# Substitutions in a minibinder against the IS66 accessory protein TnpB

The target is the bacterial IS66 family insertion sequence element accessory protein TnpB.

Target sequence: MLHLSSSCNYYLCRQPTDMRRGFDSLSGMVSMQLQMSVLSGSVFIFINKKRNQVKLILWEGDGLAMYYKRLEKGTYELPVYNDENSSVSISSQELQLILQGISLKSVRKRKRYQHLDKFC

Starting binder sequence: NSEQYVREVAAHVIELEMKAKELGSPRLARLRRYLYRYFRKVMNADDQALFEEFLAKFRAEAQ

This is the structural model for those sequences.
């Protein structure tokens, strides 16, 4: 089972990614598309256009590790983006929900109003 | 800006260079070469000169 540490940084590449890309090509995308270091220890996440396949890559000090999953049915629900950055930082909790097929909208906490926050 | 972008790319290229040497990794050496050639190709002459300056600086700092 994939274990997602809360101490890691997780970055989702917004550009749809061809899952035929392997270790070298995806490492290049981290530099060219995200302008980040594949050696940083952060987890970089790539999803295909159909949103039914995901790859995560992570430098572990002695090598690059990859987690690759294909859904046999359904698609991943992606976070909503308000800007045009090439990557989106997400929490380990958000990523876990995405990978488990749980809608981020269906687990939203009750909205707290700034001056009405006595109900949650 | 252009200078910050060139600086960050150069740092990543040197990071790859050092890791490739440390591990004796042909795969990381190939990635470093690929990124070096790609970024020089997309840079104008002023940025290329700056890129080489940052590469030399970071390489010296890493040794």
């Amino acid at each position: 089972m994939l274990h997602l540490s809360s101490s890691c940084n997780y970055y989702l590449c917004r550009q749809p990614t061809d899952m035929r890309r392997g270790f070298d090509s995806l490492s290049g995308m981290v530099s060219m598309q995200l302008q980040m270091s594949v050696l940083s220890g952060s987890v970089f996440i790539f999803i295909n256009k159909k949103r039914n396949q995901v790859k995560l890559i992570l430098w572990e000090g002695d090598g690059l590790a990859m987690y690759y999953k294909r859904l046999e049915k359904g698609t991943y629900e992606l976070p909503v983006y308000n800007d045009e950055n090439s990557s989106v930082s997400i929490s380990s909790q958000e990523l876990q929900l995405i990978l488990q097929g749980i809608s981020l909208k269906s687990v939203r906490k009750r909205k707290r109003y700034q001056h009405l926050d006595k109900f949650c | 800006n252009s200078e910050q972008y060139v600086r960050e790319v150069a740092a990543h290229v040197i990071e790859l260079e050092m890791k490739a040497k440390e591990l004796g990794s042909p795969r990381l050496a190939r990635l470093r070469r690929y990124l070096y050639r790609y970024f020089r190709k997309v840079m104008n002459a002023d940025d290329q000169a700056l890129f080489e300056e940052f590469l030399a600086k970071f390489r010296a700092e890493a040794q």

All structures and effects described here are predictions from a structural model, plausible but untested by experiment.

1. H12→F, in helix 1 of the binder, is predicted to weaken binding relative to the starting design, which serves as the reference. Phenylalanine keeps an aromatic ring but gives up histidine's ability to form hydrogen bonds. Neither design is placed reliably on the target, so contacts cannot explain the difference.

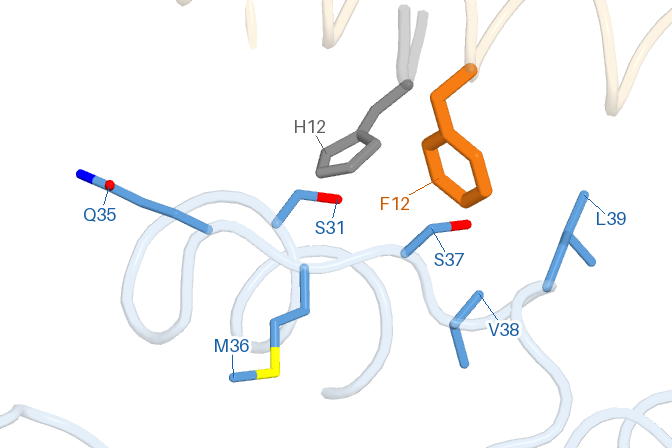
Binder substitution H12→F, with the old side chain in gray, the new one in orange, and target residues including S31, Q35, M36 and S37 in blue. Only one of the repeated predictions is pictured each time, with dashes for its possible hydrogen bonds; the discussion ignores those that don't recur across predictions.

2. H12→Y gives a poorer predicted binder than the reference. Tyrosine can form hydrogen bonds, although its polar group lies farther from the backbone than those of histidine. With the binding geometry uncertain for both designs, it is unclear whether this matters.

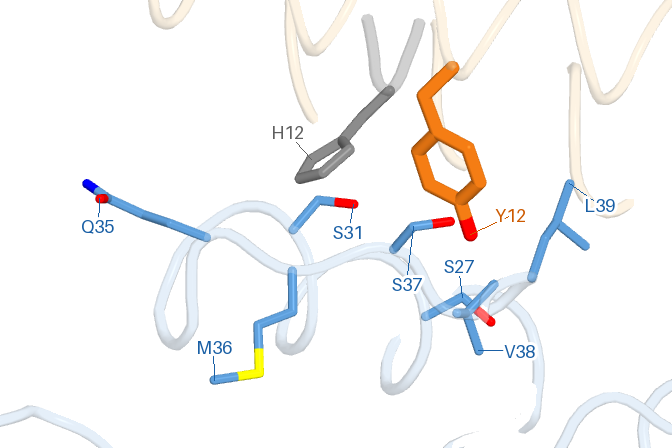
Binder substitution H12→Y, with target residues S27, S31 and Q35 through L39.

3. L35→Y, in helix 2 of the binder, is predicted to be deleterious. An aliphatic side chain becomes a larger ring with a polar tip. It may be harder to accommodate, but there is no dependable model of either complex to show this.

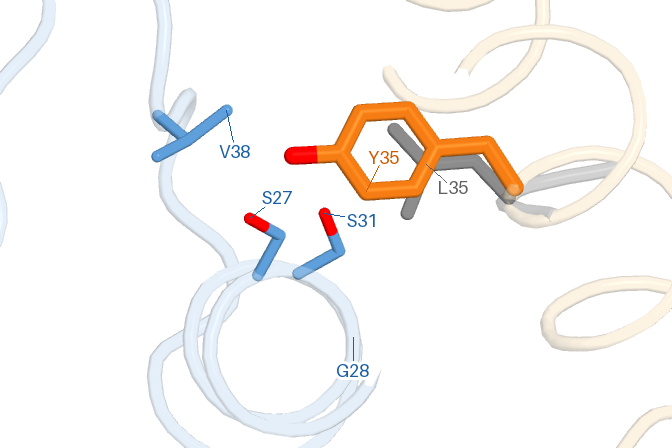
Binder substitution L35→Y near target S27, G28, S31 and V38, with the old binder superimposed on the new pose.

4. With L28→Q, also in helix 2, predicted binding is weaker. Replacing leucine with a polar amide removes hydrophobic surface, which could affect the binder's fold or its interface. The placement on the target is again too uncertain to settle the cause.

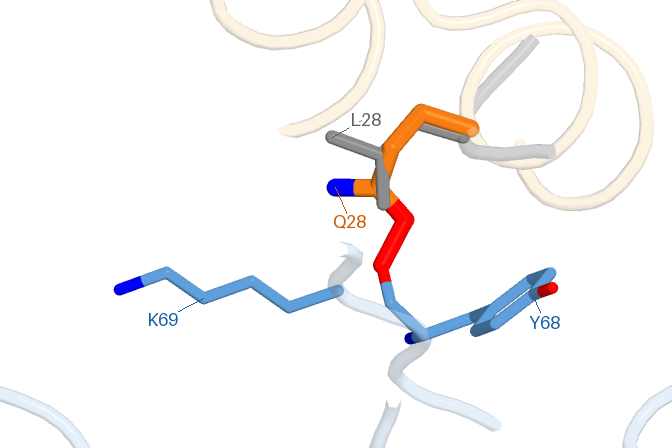
Binder substitution L28→Q near target Y68 and K69, with the old binder superimposed on the new pose.

5. E8→N, in helix 1, is predicted to strengthen binding. The binder now takes up a well-defined position on the target, yet its N8 makes no persistent contact there, so a direct interaction does not account for the gain. Removing a negative charge or shortening the side chain may help the helix settle against the target. This variant becomes the reference, and N8 is carried forward.

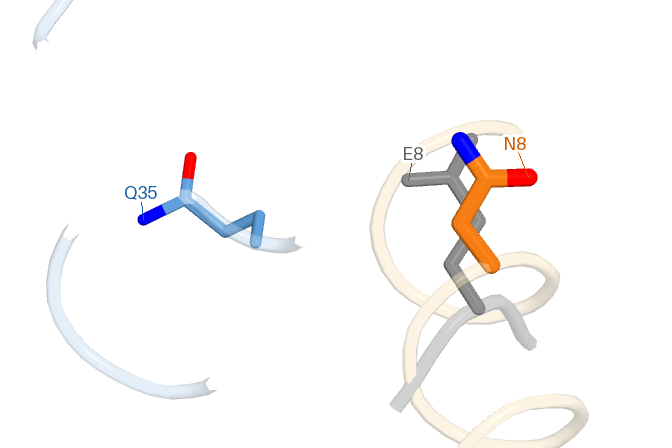
Binder substitution E8→N beside target Q35.

6. E15→Y is predicted to be strongly deleterious. In the reference, E15 on binder helix 1 forms a hydrogen bond with target S37 and rests against target L39. With tyrosine, the complex no longer has a reliable geometry. The bulky ring probably cannot reproduce the carboxylate's bond to the serine.

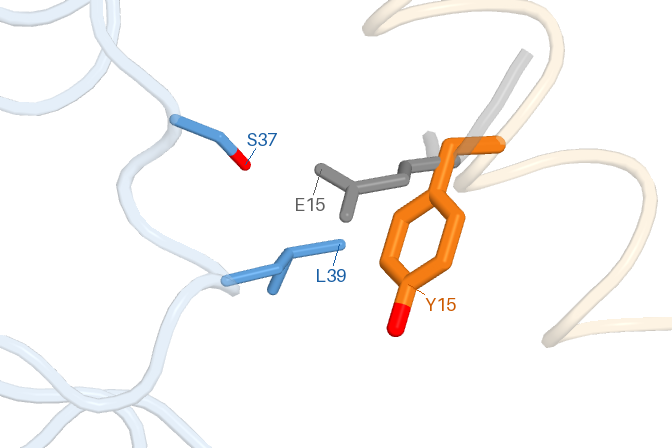
Binder substitution E15→Y, with target S37 and L39.

7. L16→K makes predicted binding much weaker. L16, on binder helix 1, forms a hydrophobic contact with target L39, whereas the lysine variant cannot be placed with confidence. A likely reason is the cost of taking a charged group out of water and setting it against a nonpolar side chain.

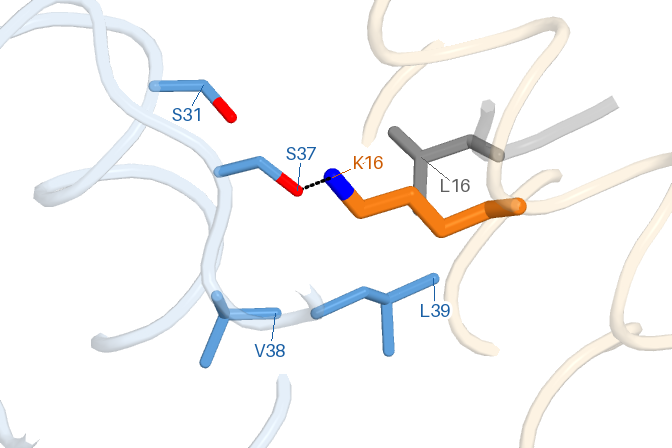
Binder substitution L16→K, with target S31, S37, V38 and L39.

8. K19→Y is predicted to weaken binding. Binder K19, farther along helix 1, lies against target L39 and W59, and the substitution leaves the binding mode uncertain. Although lysine is charged at its tip, its flexible hydrocarbon stem can cover nonpolar surfaces. A rigid ring may fit this space less well.

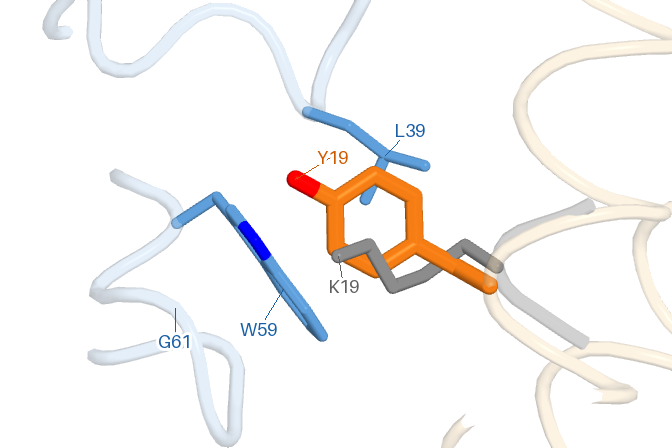
Binder substitution K19→Y, with target L39, W59 and G61.

9. The E15→V variant is a poorer predicted binder, with no well-defined position on the target. Valine might suit target L39, but its side chain cannot hydrogen-bond to target S37, and its branching is unfavorable in a helix. The penalty is smaller than with tyrosine, but both results suggest that glutamate's polar contact matters.

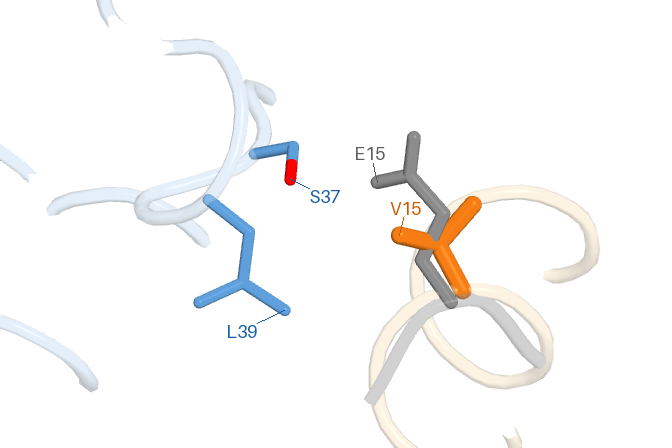
Binder substitution E15→V, with target S37 and L39.

10. For L23→H, predicted binding is weaker. In the reference, L23 sits near the end of binder helix 1, against the indole ring of target W59. The variant has no trustworthy placement, which suggests that the more polar histidine is an inadequate replacement for leucine's hydrophobic surface.

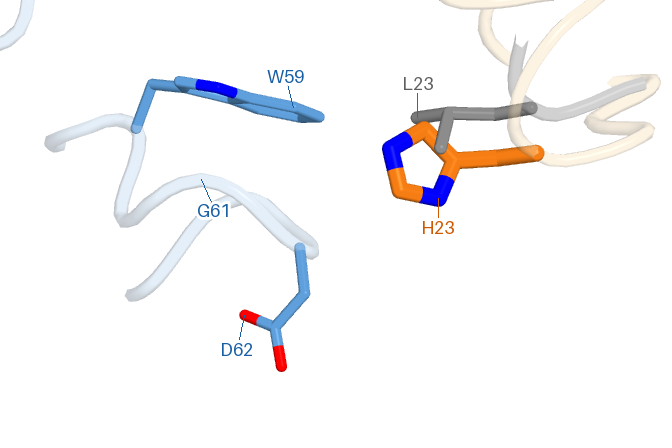
Binder substitution L23→H, with target W59, G61 and D62.

11. L23→E is predicted to be deleterious. A carboxylate replaces the leucine that meets target W59, and the arrangement of the complex becomes uncertain. Together with the histidine variant, this points to a preference for a nonpolar partner beside the tryptophan.

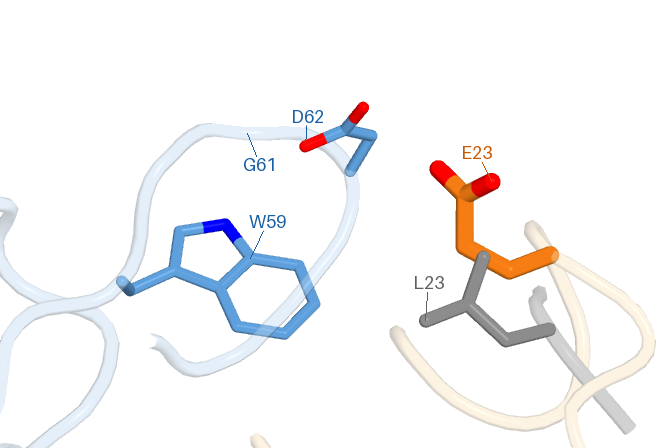
Binder substitution L23→E, with target W59, G61 and D62.

12. H12→Y, now in the presence of binder N8, is predicted to weaken binding. The reference shows binder H12 nestled against target M36 and S37, while the variant lacks a dependable binding mode. Tyrosine is unfavorable in both backgrounds, perhaps because its ring and hydroxyl reach too far for this site.

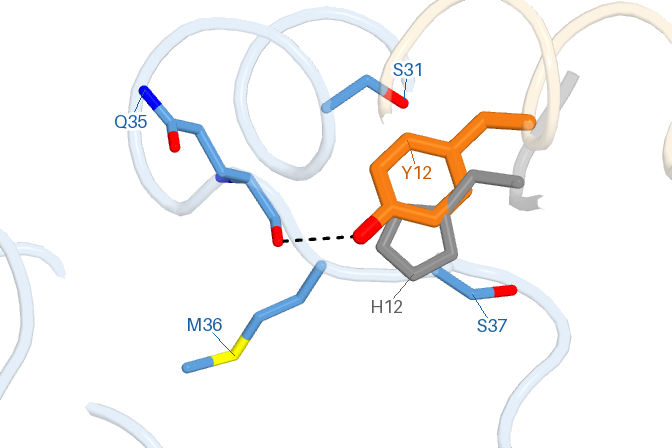
Binder substitution H12→Y, with target S31, Q35, M36 and S37.

13. H12→F, on the same reference, is predicted to be neutral. Binder F12 keeps the contacts with target M36 and S37 and also reaches target Q35, with no clear advantage, so histidine stays. The contrast with tyrosine suggests that the hydroxyl is the difficulty in this background. The same substitution is unfavorable in variant 1, so tolerance of phenylalanine appears to depend on binder position 8.

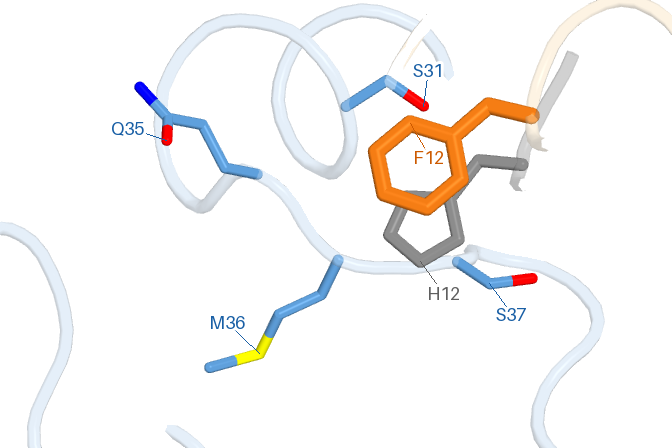
Binder substitution H12→F, with target S31, Q35, M36 and S37.

14. L16→E yields a much poorer predicted binder. The leucine that touches target L39 is gone, and the binder's placement is no longer reliable. Because lysine and glutamate both carry large penalties, the likely cause is the exchange of a hydrophobic group for a charge of either sign.

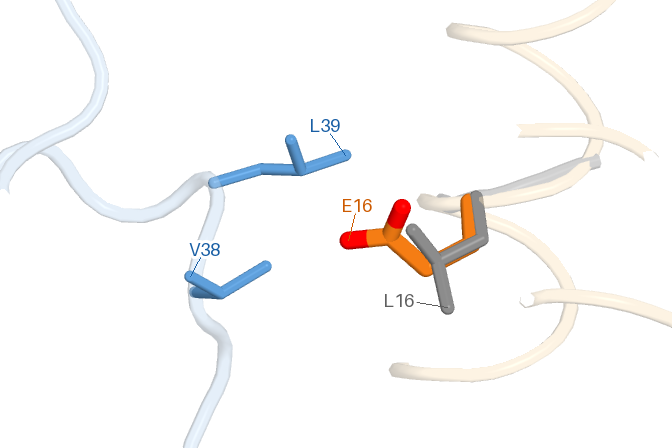
Binder substitution L16→E near target V38 and L39, with the variant superimposed on the earlier design's pose.

15. M18→Q leaves predicted binding essentially unchanged. Neither methionine nor glutamine at this position in binder helix 1 keeps a lasting contact with the target, which probably explains the tolerance. The reference retains M18.

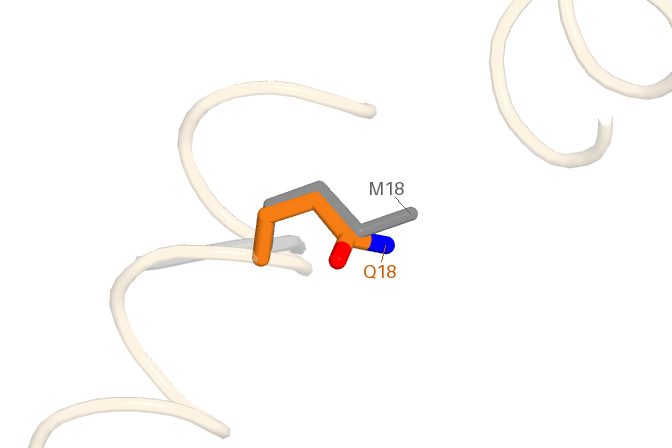
Binder substitution M18→Q, with no target residue near enough to be drawn.

16. Y38→E, in helix 2, is predicted to be strongly beneficial. Binder Y38 lies against target M32, whereas E38 has no persistent target contact. The gains appear on helix 1 instead: binder Y5 now meets target M32, and binder N8 both touches target Q35 and forms a hydrogen bond with it. One interpretation is that removing the bulky ring frees room around the methionine and lets the start of helix 1 draw closer. This variant becomes the reference.

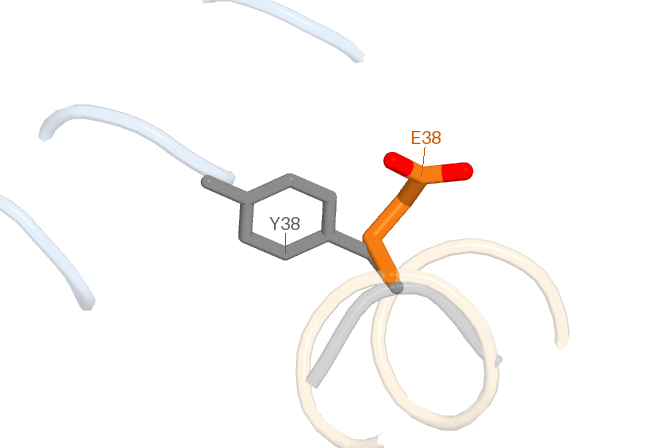
Binder substitution Y38→E, with the old binder superimposed on the new pose and no target residue near enough to be drawn.

The best design overall is E8→N/Y38→E, a much better predicted binder than the starting design, with a confidently modelled interface.

Final binder sequence: NSEQYVRNVAAHVIELEMKAKELGSPRLARLRRYLYREFRKVMNADDQALFEEFLAKFRAEAQ

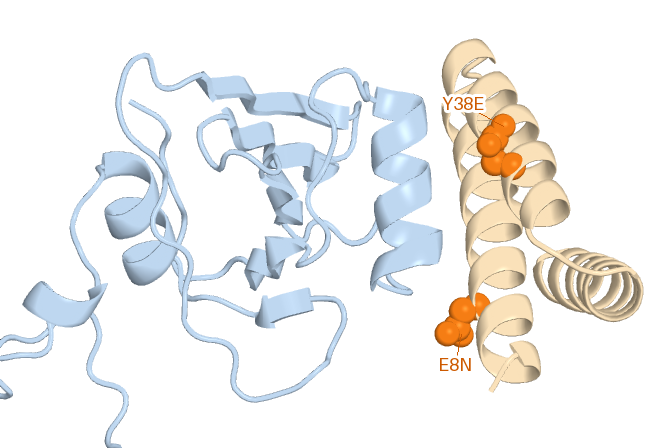
The whole final complex, with the target in pale blue, the binder in pale orange, and the side chains of E8→N/Y38→E as orange spheres.

The predictions favor a binder that covers the target's hydrophobic M32, L39 and W59 and supplies hydrogen bonds to the polar residues among them. On binder helix 1, the polar contacts come from N8, which bonds to target Q35; H12, which bonds to target S31 and the backbone of target M36; and E15, which bonds to target S37. The nonpolar contacts favor leucine at binder position 16 against target L39, leucine at position 23 against target W59, and the long, flexible K19 touching both. Binder Y5 adds an aromatic surface against target M32 and Q35.

Helix 2 contributes hydrophobic and aromatic side chains. Binder L28 meets target W59, binder L31, Y34 and L35 together cover target D24, S25 and S27, and binder F39 and V42 lie against target M32. Of these, only L28 and L35 are probed by substitution, so the roles of the others rest on the modelled structure alone.

The predictions most strongly disfavor a charge at binder position 16 and tyrosine at 15. They also argue against valine at 15, polar residues at 23 or 28, and tyrosine at 12, 19 or 35. Asparagine is preferred to glutamate at position 8, and glutamate is greatly preferred to tyrosine at 38, where giving up a direct contact appears to allow better ones elsewhere.